Client: The target is a DUF1904 family protein from Odoribacteraceae: MPFFKFHFVEASRMAGVSRRMADRLQETIGCPREHIVFELIHSSVVEDVTIKSGNDWPYVEVDYFERPPEVQHEVAKVIYECLMAAGYQNSDVYFRYLTPENYYENGACLK

The starting nanobody, numbered sequentially rather than by an antibody scheme: QVQLVESGGGLVQAGGSLRLSCAASGFRYDPERMAWYRQAPGKEREWVAAITAVTGSTKYADSVKGRFTISRDNAKNTVYLQMNSLKPEDTAVYYCYVGSMYQYWGQGTQVTVSA

Co-folded model of the target and the binder:
């Protein structure tokens, strides 16, 4: 149940690397393949009087249940390498940890 | 509740072998990743070996490749670590880890390798 949210990543570029990224993330995390879903977040950036609908520096939010450090390092590496392969020389990845007491599935707390 | 019960640790001479077992029970969700970690006195806990439940893929730390083998018995929810060609630097408390929606750690089993 990891949630991968890609900001400022073009859809065609993401599609081009999505299978490789999903395969490597499944190998690293060990979750079922259907749990690995990539969401593209589309937004505009207001910079002075200019409105931008894209960015050359994507950032990725990973919301998942905490894993050991060596697993997390590899997740971050996989995302970076795949985004480089998609043509993004720079990217940021950050993690937020879900907790069972704060997670509800079909209205039921996991805890 | 979830229980991880390690066994198979002990004292062994360098060059010898040990087999660690970790019996896991009480999971609400299927395990995703099972692993062994170790901690020597005065050092941080380090990863040793892992197996993924879905793919069966195994990975090893460089320091143990070719000497240690991780395996799983799905029917008994048991993970094993076969340790061959043991060295004094393998001396540590070995911890079983099971990752599902939660992280679970065993209490550890001592492995001591004498010269």
């Amino acid at each position: 149940m990891p949630f991968f949210k890609f900001h400022f990543v073009e859809a065609s570029r993401m599609a081009g690397v999505s299978r490789r990224m999903a395969d490597r993330l499944q190998e690293t995390i060990g979750c079922p393949r259907e749990h690995i879903v990539f969401e593209l977040i589309h937004s505009s950036v207001v910079e002075d009087v200019t409105i931008k609908s894209g960015n050359d520096w994507p950032y990725v939010e990973v919301d998942y249940f905490e894993r050991p450090p060596e697993v997390q390092h590899e997740v971050a590496k996989v995302i970076y390498e795949c985004l480089m392969a998609a043509g993004y020389q720079n990217s940021d990845v950050y993690f937020r940890y879900l907790t069972p007491e704060n997670y509800y599935e079909n209205g039921a707390c996991l805890k | 509740q979830v229980q991880l019960v390690e066994s198979g640790g002990g004292l062994v001479q360098a060059g010898g072998s040990l087999r660690l077992s970790c019996a896991a029970s009480g999971f609400r969700y299927d395990p995703e990743r099972m692993a062994w970690y170790r901690q020597a006195p005065g050092k941080e806990r380090e990863w040793v070996a892992a197996i993924t439940a879905v793919t069966g893929s195994t990975k090893y730390a460089d320091s143990v490749k070719g000497r240690f083998t991780i395996s799983r018995d799905n029917a008994k929810n048991t993970v094993y670590l076969q340790m061959n060609s043991l060295k004094p630097e393998d001396t540590a408390v070995y911890y079983c880890y099971v990752g599902s929606m939660y992280q679970y750690w065993g209490q550890g089993t001592q492995v001591t390798v004498s010269a």

Consultant: Nothing here is measured; every structure and binding effect is a prediction.

Client: Is swapping nanobody Thr52 to Ile and Ser100 to Asn likely to strengthen binding?

Consultant: Yes, a large gain is predicted, making this the parent for further steps. In CDR2, the larger Ile52 keeps threonine's contact with target Gly30 and also reaches Glu27. In CDR3, Ser100 only grazes target Arg67, whereas Asn100 makes a backbone hydrogen bond with it. Binder Lys59 also gains a salt bridge to target Glu27, and binder Arg33 a hydrogen bond to target Thr28's backbone. Either swap could be responsible.

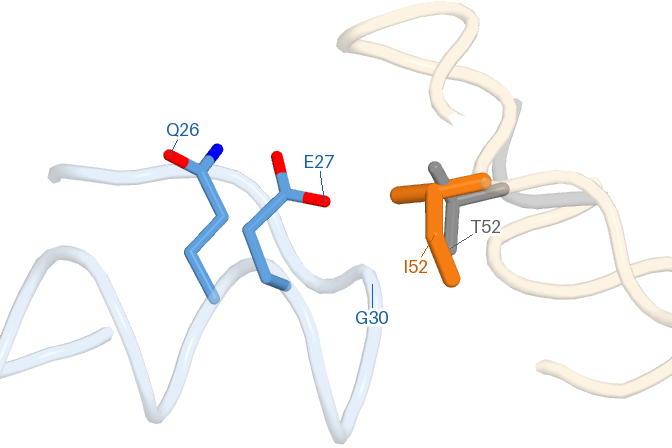
Thr52 to Ile near target Gln26, Glu27 and Gly30, with the old side chain gray, the new orange and target residues blue. In every panel, a dashed line is a polar contact in that particular model; the discussion ignores those that don't recur across predictions.

Client: Can a variant with Glu32 to Leu and Tyr97 to Phe out-bind the parent?

Consultant: No, it is predicted to fall far short, with no reliable placement on the target. Glu32, in CDR1, lies against target Gly30 and Cys31 and forms a salt bridge with Arg67, which leucine cannot do. That seems costlier than removing the hydroxyl from Tyr97, which rests on target Pro68.

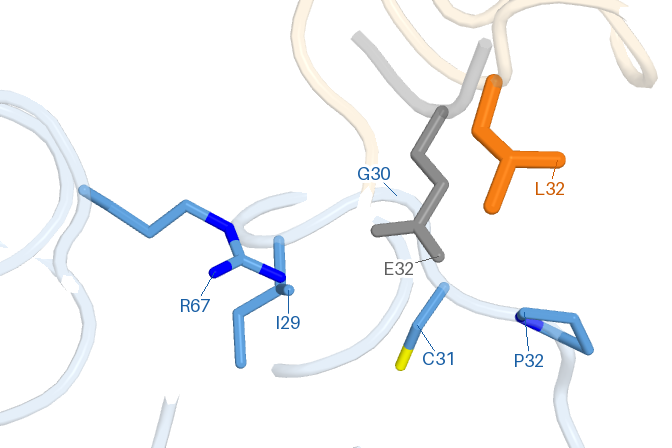
Glu32 to Leu, laid onto the parent's pose, near target Gly30, Cys31 and Arg67.

Client: Do Arg28 to Tyr and Gln103 to Pro raise, lower or preserve binding?

Consultant: They lower predicted binding sharply. Arg28, in CDR1, hydrogen-bonds to target Leu110's backbone, while tyrosine finds no lasting contact. Gln103 lies against target Arg67 and Pro68, but proline only brushes Glu66 and may also distort CDR3.

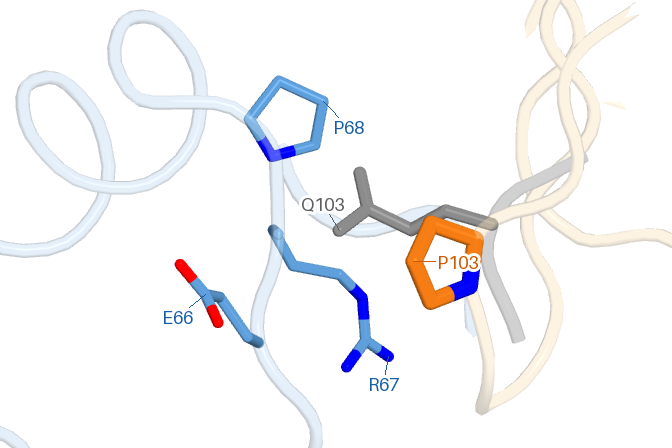
Gln103 to Pro near target Glu66, Arg67 and Pro68.

Client: Are Glu32 to Tyr and Tyr102 to Gly favourable or unfavourable?

Consultant: Strongly unfavourable in the predictions, with no dependable pose. The binder gives up both the charge that pairs with target Arg67 and the CDR3 ring resting on target Pro100. Both steps removing Glu32 have fared badly, which casts suspicion on the lost charge.

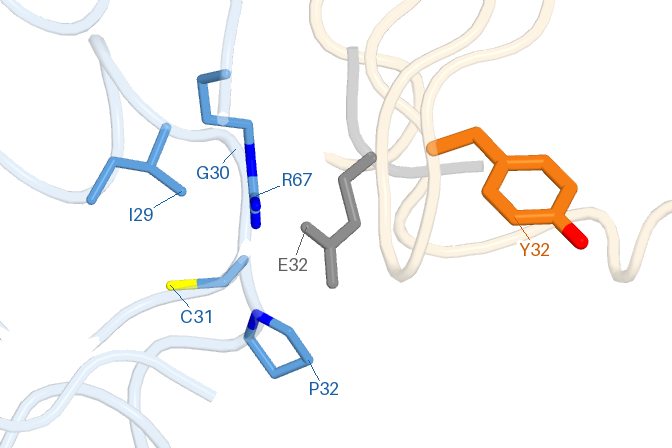
Glu32 to Tyr, laid onto the parent's pose, near target Gly30, Cys31 and Arg67.

Client: Are Ile52 to Thr and Met101 to Tyr likely to strengthen binding?

Consultant: No, they are probably neutral, so the parent stays. Thr52 keeps target Gly30 but loses Glu27, while Tyr101, in CDR3, covers target Phe65 and Leu110 as methionine does. Binder Lys59 loses its salt bridge, and binder Arg33 gains one with target Glu70. Gains and losses may cancel.

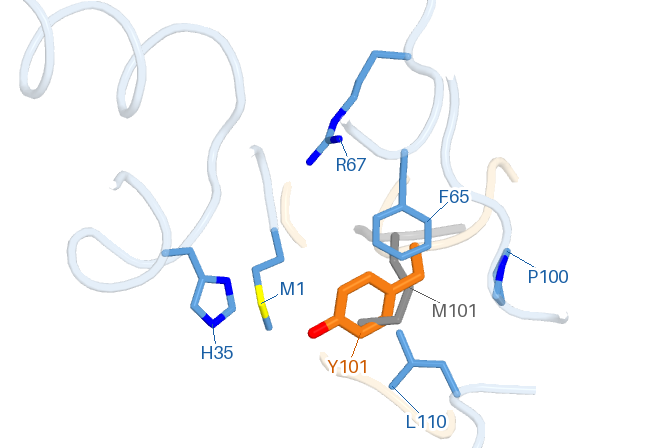
Met101 to Tyr near target Phe65 and Leu110.

Client: Can Ile52 to Val with Asn100 to His out-bind the parent?

Consultant: No, its predicted binding is far weaker. Val52 still touches target Glu27 and Gly30, but His100 only skims target Phe65 and Arg67, losing the backbone hydrogen bond. Binder Arg33 and Lys59 lose their bonds to target Thr28 and Glu27 too. The previous step loses these same bonds yet ties, so they cannot fully explain the drop.

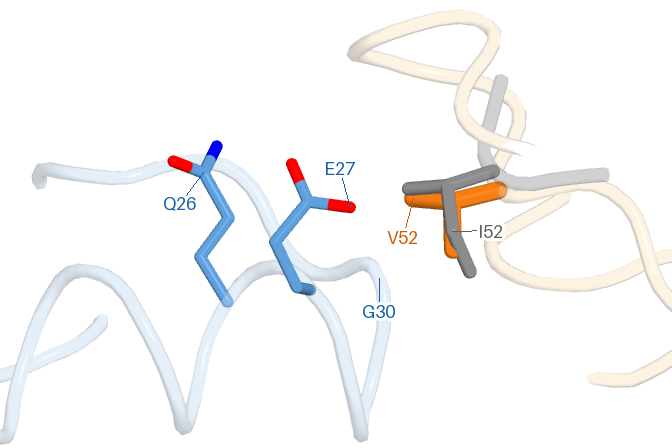
Ile52 to Val near target Gln26, Glu27 and Gly30.

Client: What do Tyr29 to Phe and Asn100 to Val do to binding?

Consultant: They lower it greatly in the model, leaving the pose uncertain. Tyr29, in CDR1, only grazes target Leu110, while Asn100 bonds to target Arg67. Since that bond uses backbone, branched valine might hurt by reshaping the loop, though Tyr29's missing hydroxyl could also matter.

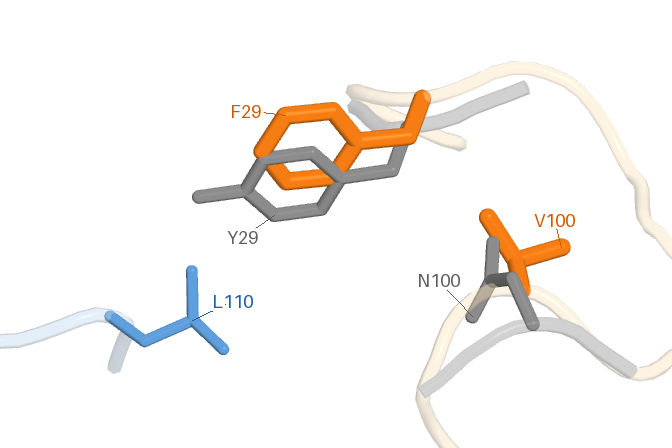
Tyr29 to Phe and Asn100 to Val, with target Leu110.

Client: Are Met101 to Tyr and Tyr102 to Glu favourable or unfavourable?

Consultant: Neither; they look neutral in the predictions, and the parent stands. Tyr101 again covers target Phe65 and Leu110. Glu102 keeps the contact with target Pro100 and adds a salt bridge to Lys111, perhaps offset by the binder's lost bonds to target Thr28 and Arg67.

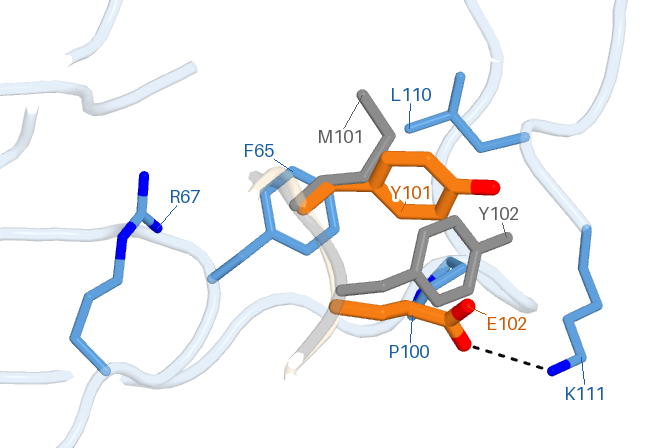
Met101 to Tyr and Tyr102 to Glu near target Phe65, Pro100, Leu110 and Lys111.

Client: Are Tyr102 to Arg and Gln103 to Asn likely to strengthen binding?

Consultant: No, probably neutral, and neither is kept. Arg102 stays against target Pro100 and pairs with target Glu101. The shorter Asn103 trades contact with target Arg67 and Pro68 for a hydrogen bond to Glu66's backbone. Either charge at binder position 102 finds a partner without evident benefit, perhaps because water competes there.

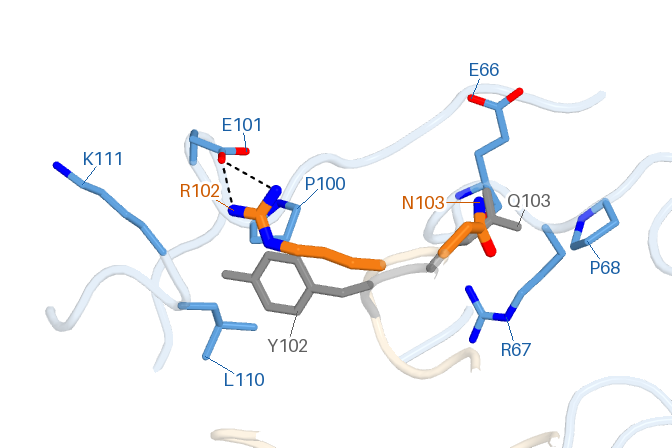
Tyr102 to Arg and Gln103 to Asn near target Glu66, Arg67, Pro100 and Glu101.

Client: Can Arg33 to Thr with Met101 to Trp out-bind the parent?

Consultant: No, it is expected to fall far short, and its placement is unreliable. Arg33, in CDR1, reaches target Thr28's backbone and lies against Val71. Threonine may be too short for that, and tryptophan too bulky for methionine's place on target Phe65 and Leu110.

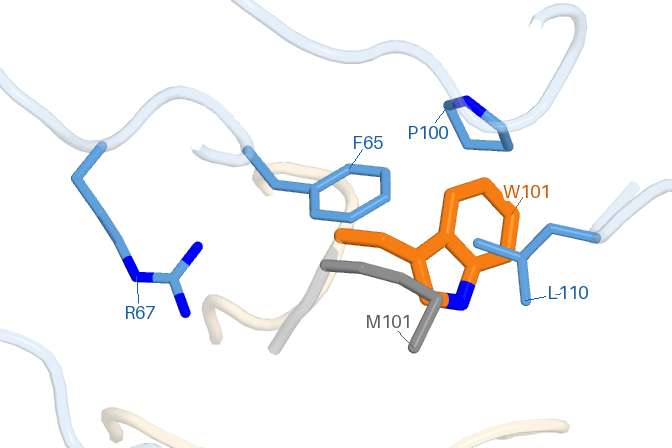
Met101 to Trp near target Phe65 and Leu110.

Client: Do Val54 to Pro and Met101 to Tyr raise, lower or preserve binding?

Consultant: They raise predicted binding, and this becomes the parent. Val54 touches target Gln26, whereas Pro54 sits against Gly30 and may stiffen CDR2. Tyr101 keeps the hydrophobic contact with target Phe65 and Leu110. Earlier pairs containing Tyr101 only tie, which hints at a role for proline without isolating it.

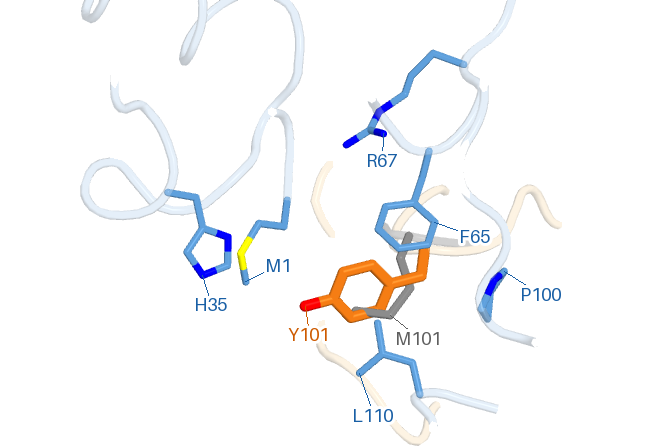
Met101 to Tyr beside target Phe65, Pro100 and Leu110.

Client: Are Arg33 to Lys and Lys59 to Ala favourable or unfavourable?

Consultant: Very unfavourable, by prediction, with no trustworthy pose. Lysine keeps Arg33's charge but lacks its broad, flat tip, so it may engage target Thr28 and Val71 less well. Ala59 cannot make the CDR2 salt bridge to target Glu27.

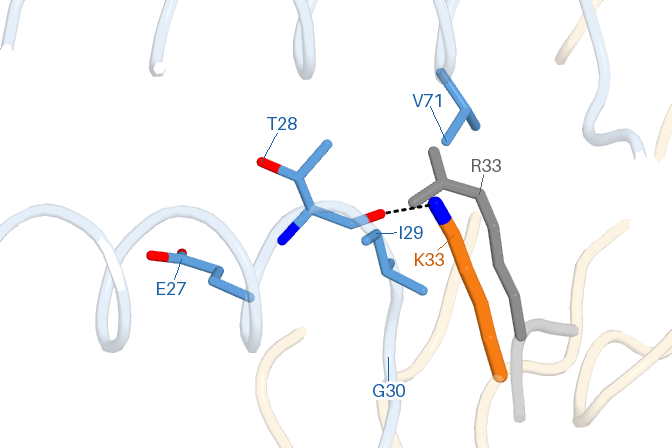
Arg33 to Lys near target Glu27, Thr28 and Val71.

Client: Are Arg28 to Phe and Gly99 to Ala likely to strengthen binding?

Consultant: Yes, likely, and both carry forward. Phe28 gives up arginine's hydrogen bond, here to target Lys111's backbone, and makes no stable contact. Gly99 has none either, but alanine's methyl meets target Arg67 and may steady CDR3. Binder Glu32 also gains contact with target Pro32. Arg28 thus looks dispensable, suggesting that Pro103 drives the earlier drop with Tyr28.

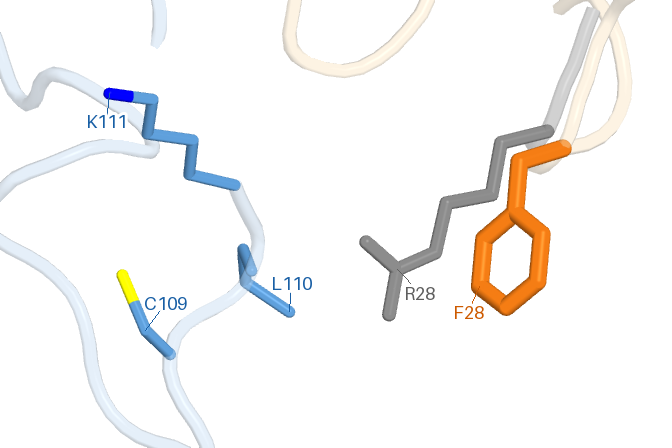
Arg28 to Phe near target Cys109, Leu110 and Lys111.

Client: Can Arg33 to Tyr with Tyr102 to Gly out-bind the parent?

Consultant: No, the prediction is a tie, so the parent remains. Tyr33 keeps the contact with target Val71 but loses the bond to Thr28, while Gly102 scarcely reaches target Pro100. Neither original side chain seems essential, which further implicates Tyr32 in the earlier drop with Gly102.

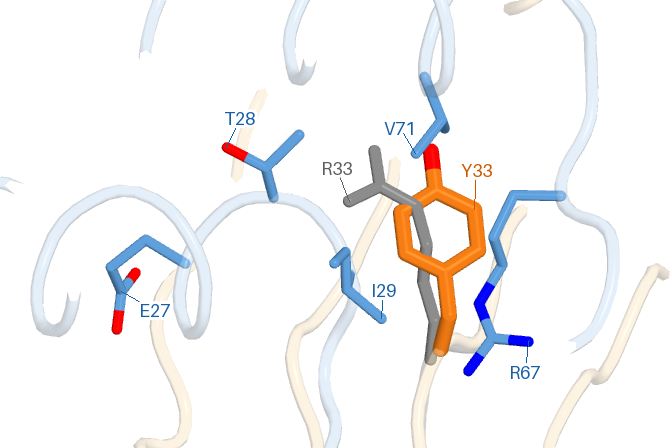
Arg33 to Tyr near target Thr28, Arg67 and Val71.

Client: What do Tyr97 to Leu and Tyr102 to Thr do to binding?

Consultant: They lower predicted binding steeply, and no convincing pose emerges. The two rings rest on target Pro68 and Pro100, respectively, and aromatic faces suit proline well. Since binder position 102 tolerates several replacements, losing Tyr97 is the likelier cause.

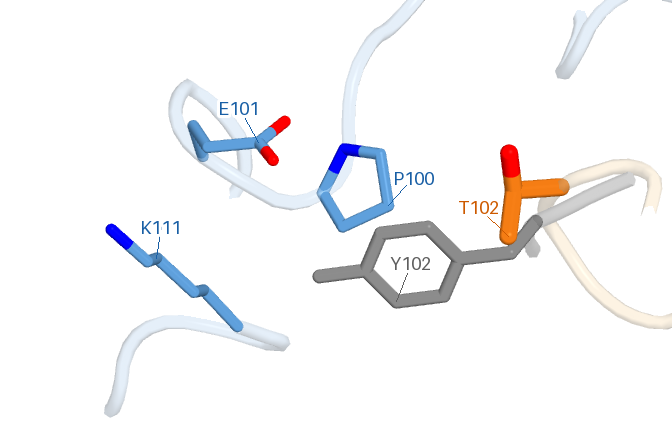
Tyr102 to Thr, laid onto the parent's pose, near target Pro100, Glu101 and Lys111.

Client: Are Glu32 to Tyr and Arg33 to Phe favourable or unfavourable?

Consultant: Strongly unfavourable in the model. Tyr32 keeps the contacts with target Gly30, Cys31 and Pro32 but loses the salt bridge to Arg67, so filling the space seems insufficient. Phe33 loses the bond to target Thr28 and only brushes Val71. Binder Thr55 and Lys59 also lose interactions with target Glu27.

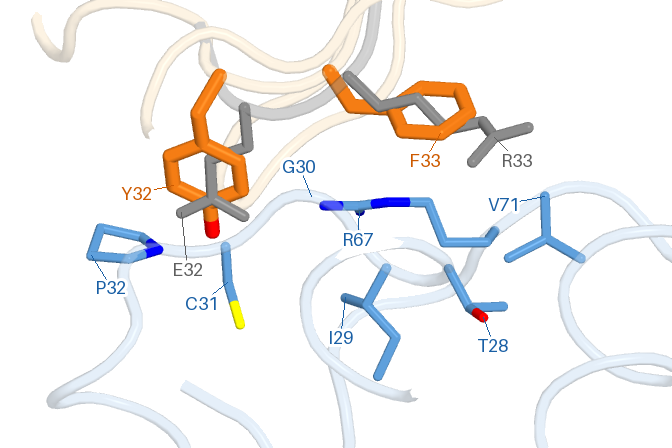
Glu32 to Tyr and Arg33 to Phe near target Thr28, Gly30, Arg67 and Val71.

Client: Are Ser57 to Tyr and Tyr101 to Trp likely to strengthen binding?

Consultant: No, they probably weaken it greatly. Ser57, in CDR2, hydrogen-bonds to target Glu27, which tyrosine hardly touches. Trp101 still covers target Phe65 and Leu110, but binder Glu32 loses its salt bridge to target Arg67, and binder Tyr29 its hold on target Leu110. The added bulk may shift the nanobody.

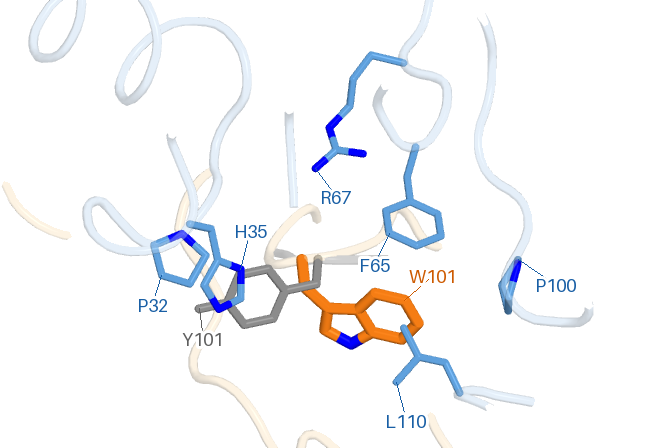
Tyr101 to Trp near target Phe65, Arg67 and Leu110, with the old binder laid onto the new pose.

Client: Can Ser57 to Leu with Tyr101 to Ile out-bind the parent?

Consultant: No, it is predicted to fall short, and the parent stays. Leu57 touches target Glu27 but cannot hydrogen-bond to it, and binder Thr55 loses its bond there too. Ile101 keeps target Phe65 and Leu110 and adds Pro100, so the lost polar contacts are the likelier explanation.

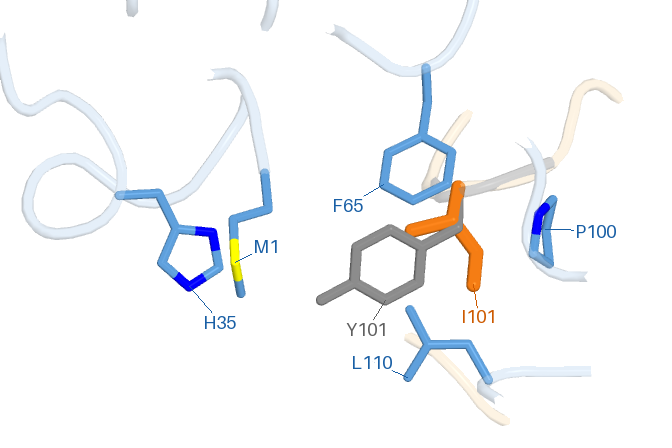
Tyr101 to Ile near target Phe65, Pro100 and Leu110.

Client: Which design comes out best?

Consultant: The one carrying Phe28, Ile52, Pro54, Ala99, Asn100 and Tyr101, predicted to bind far better than the start, with a confidently modelled interface: QVQLVESGGGLVQAGGSLRLSCAASGFFYDPERMAWYRQAPGKEREWVAAIIAPTGSTKYADSVKGRFTISRDNAKNTVYLQMNSLKPEDTAVYYCYVANYYQYWGQGTQVTVSA

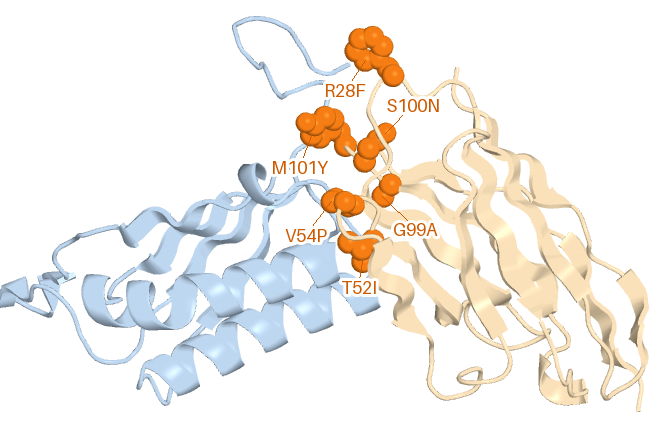
The final complex, with the target pale blue, the binder pale orange and side chains that differ from the start as orange spheres.

Client: What does this target want from a binder?

Consultant: The predictions favour surrounding target Arg67 with an acid at binder position 32, a small contact from Ala99 and a backbone hydrogen bond from Asn100. They favour hydrogen-bond donors around target Glu27, supplied by binder Thr55, Ser57 and Lys59, and compact hydrophobic groups, Ile52 and Pro54, against target Gly30.

Target Pro68 appears to suit binder Tyr97, while framework Tyr37 and Trp47, never varied, meet target Glu70. Target Phe65 and Leu110 take methionine or tyrosine at binder position 101, and target Val71 takes arginine or tyrosine at 33. Binder position 102 looks permissive.

The predictions discourage removing the binder's Glu32 charge or Tyr97, replacing Ser57 with something bulky, and placing histidine or valine at 100, tryptophan at 101 or proline at 103. Every swap comes paired with another, so these individual preferences remain inferences.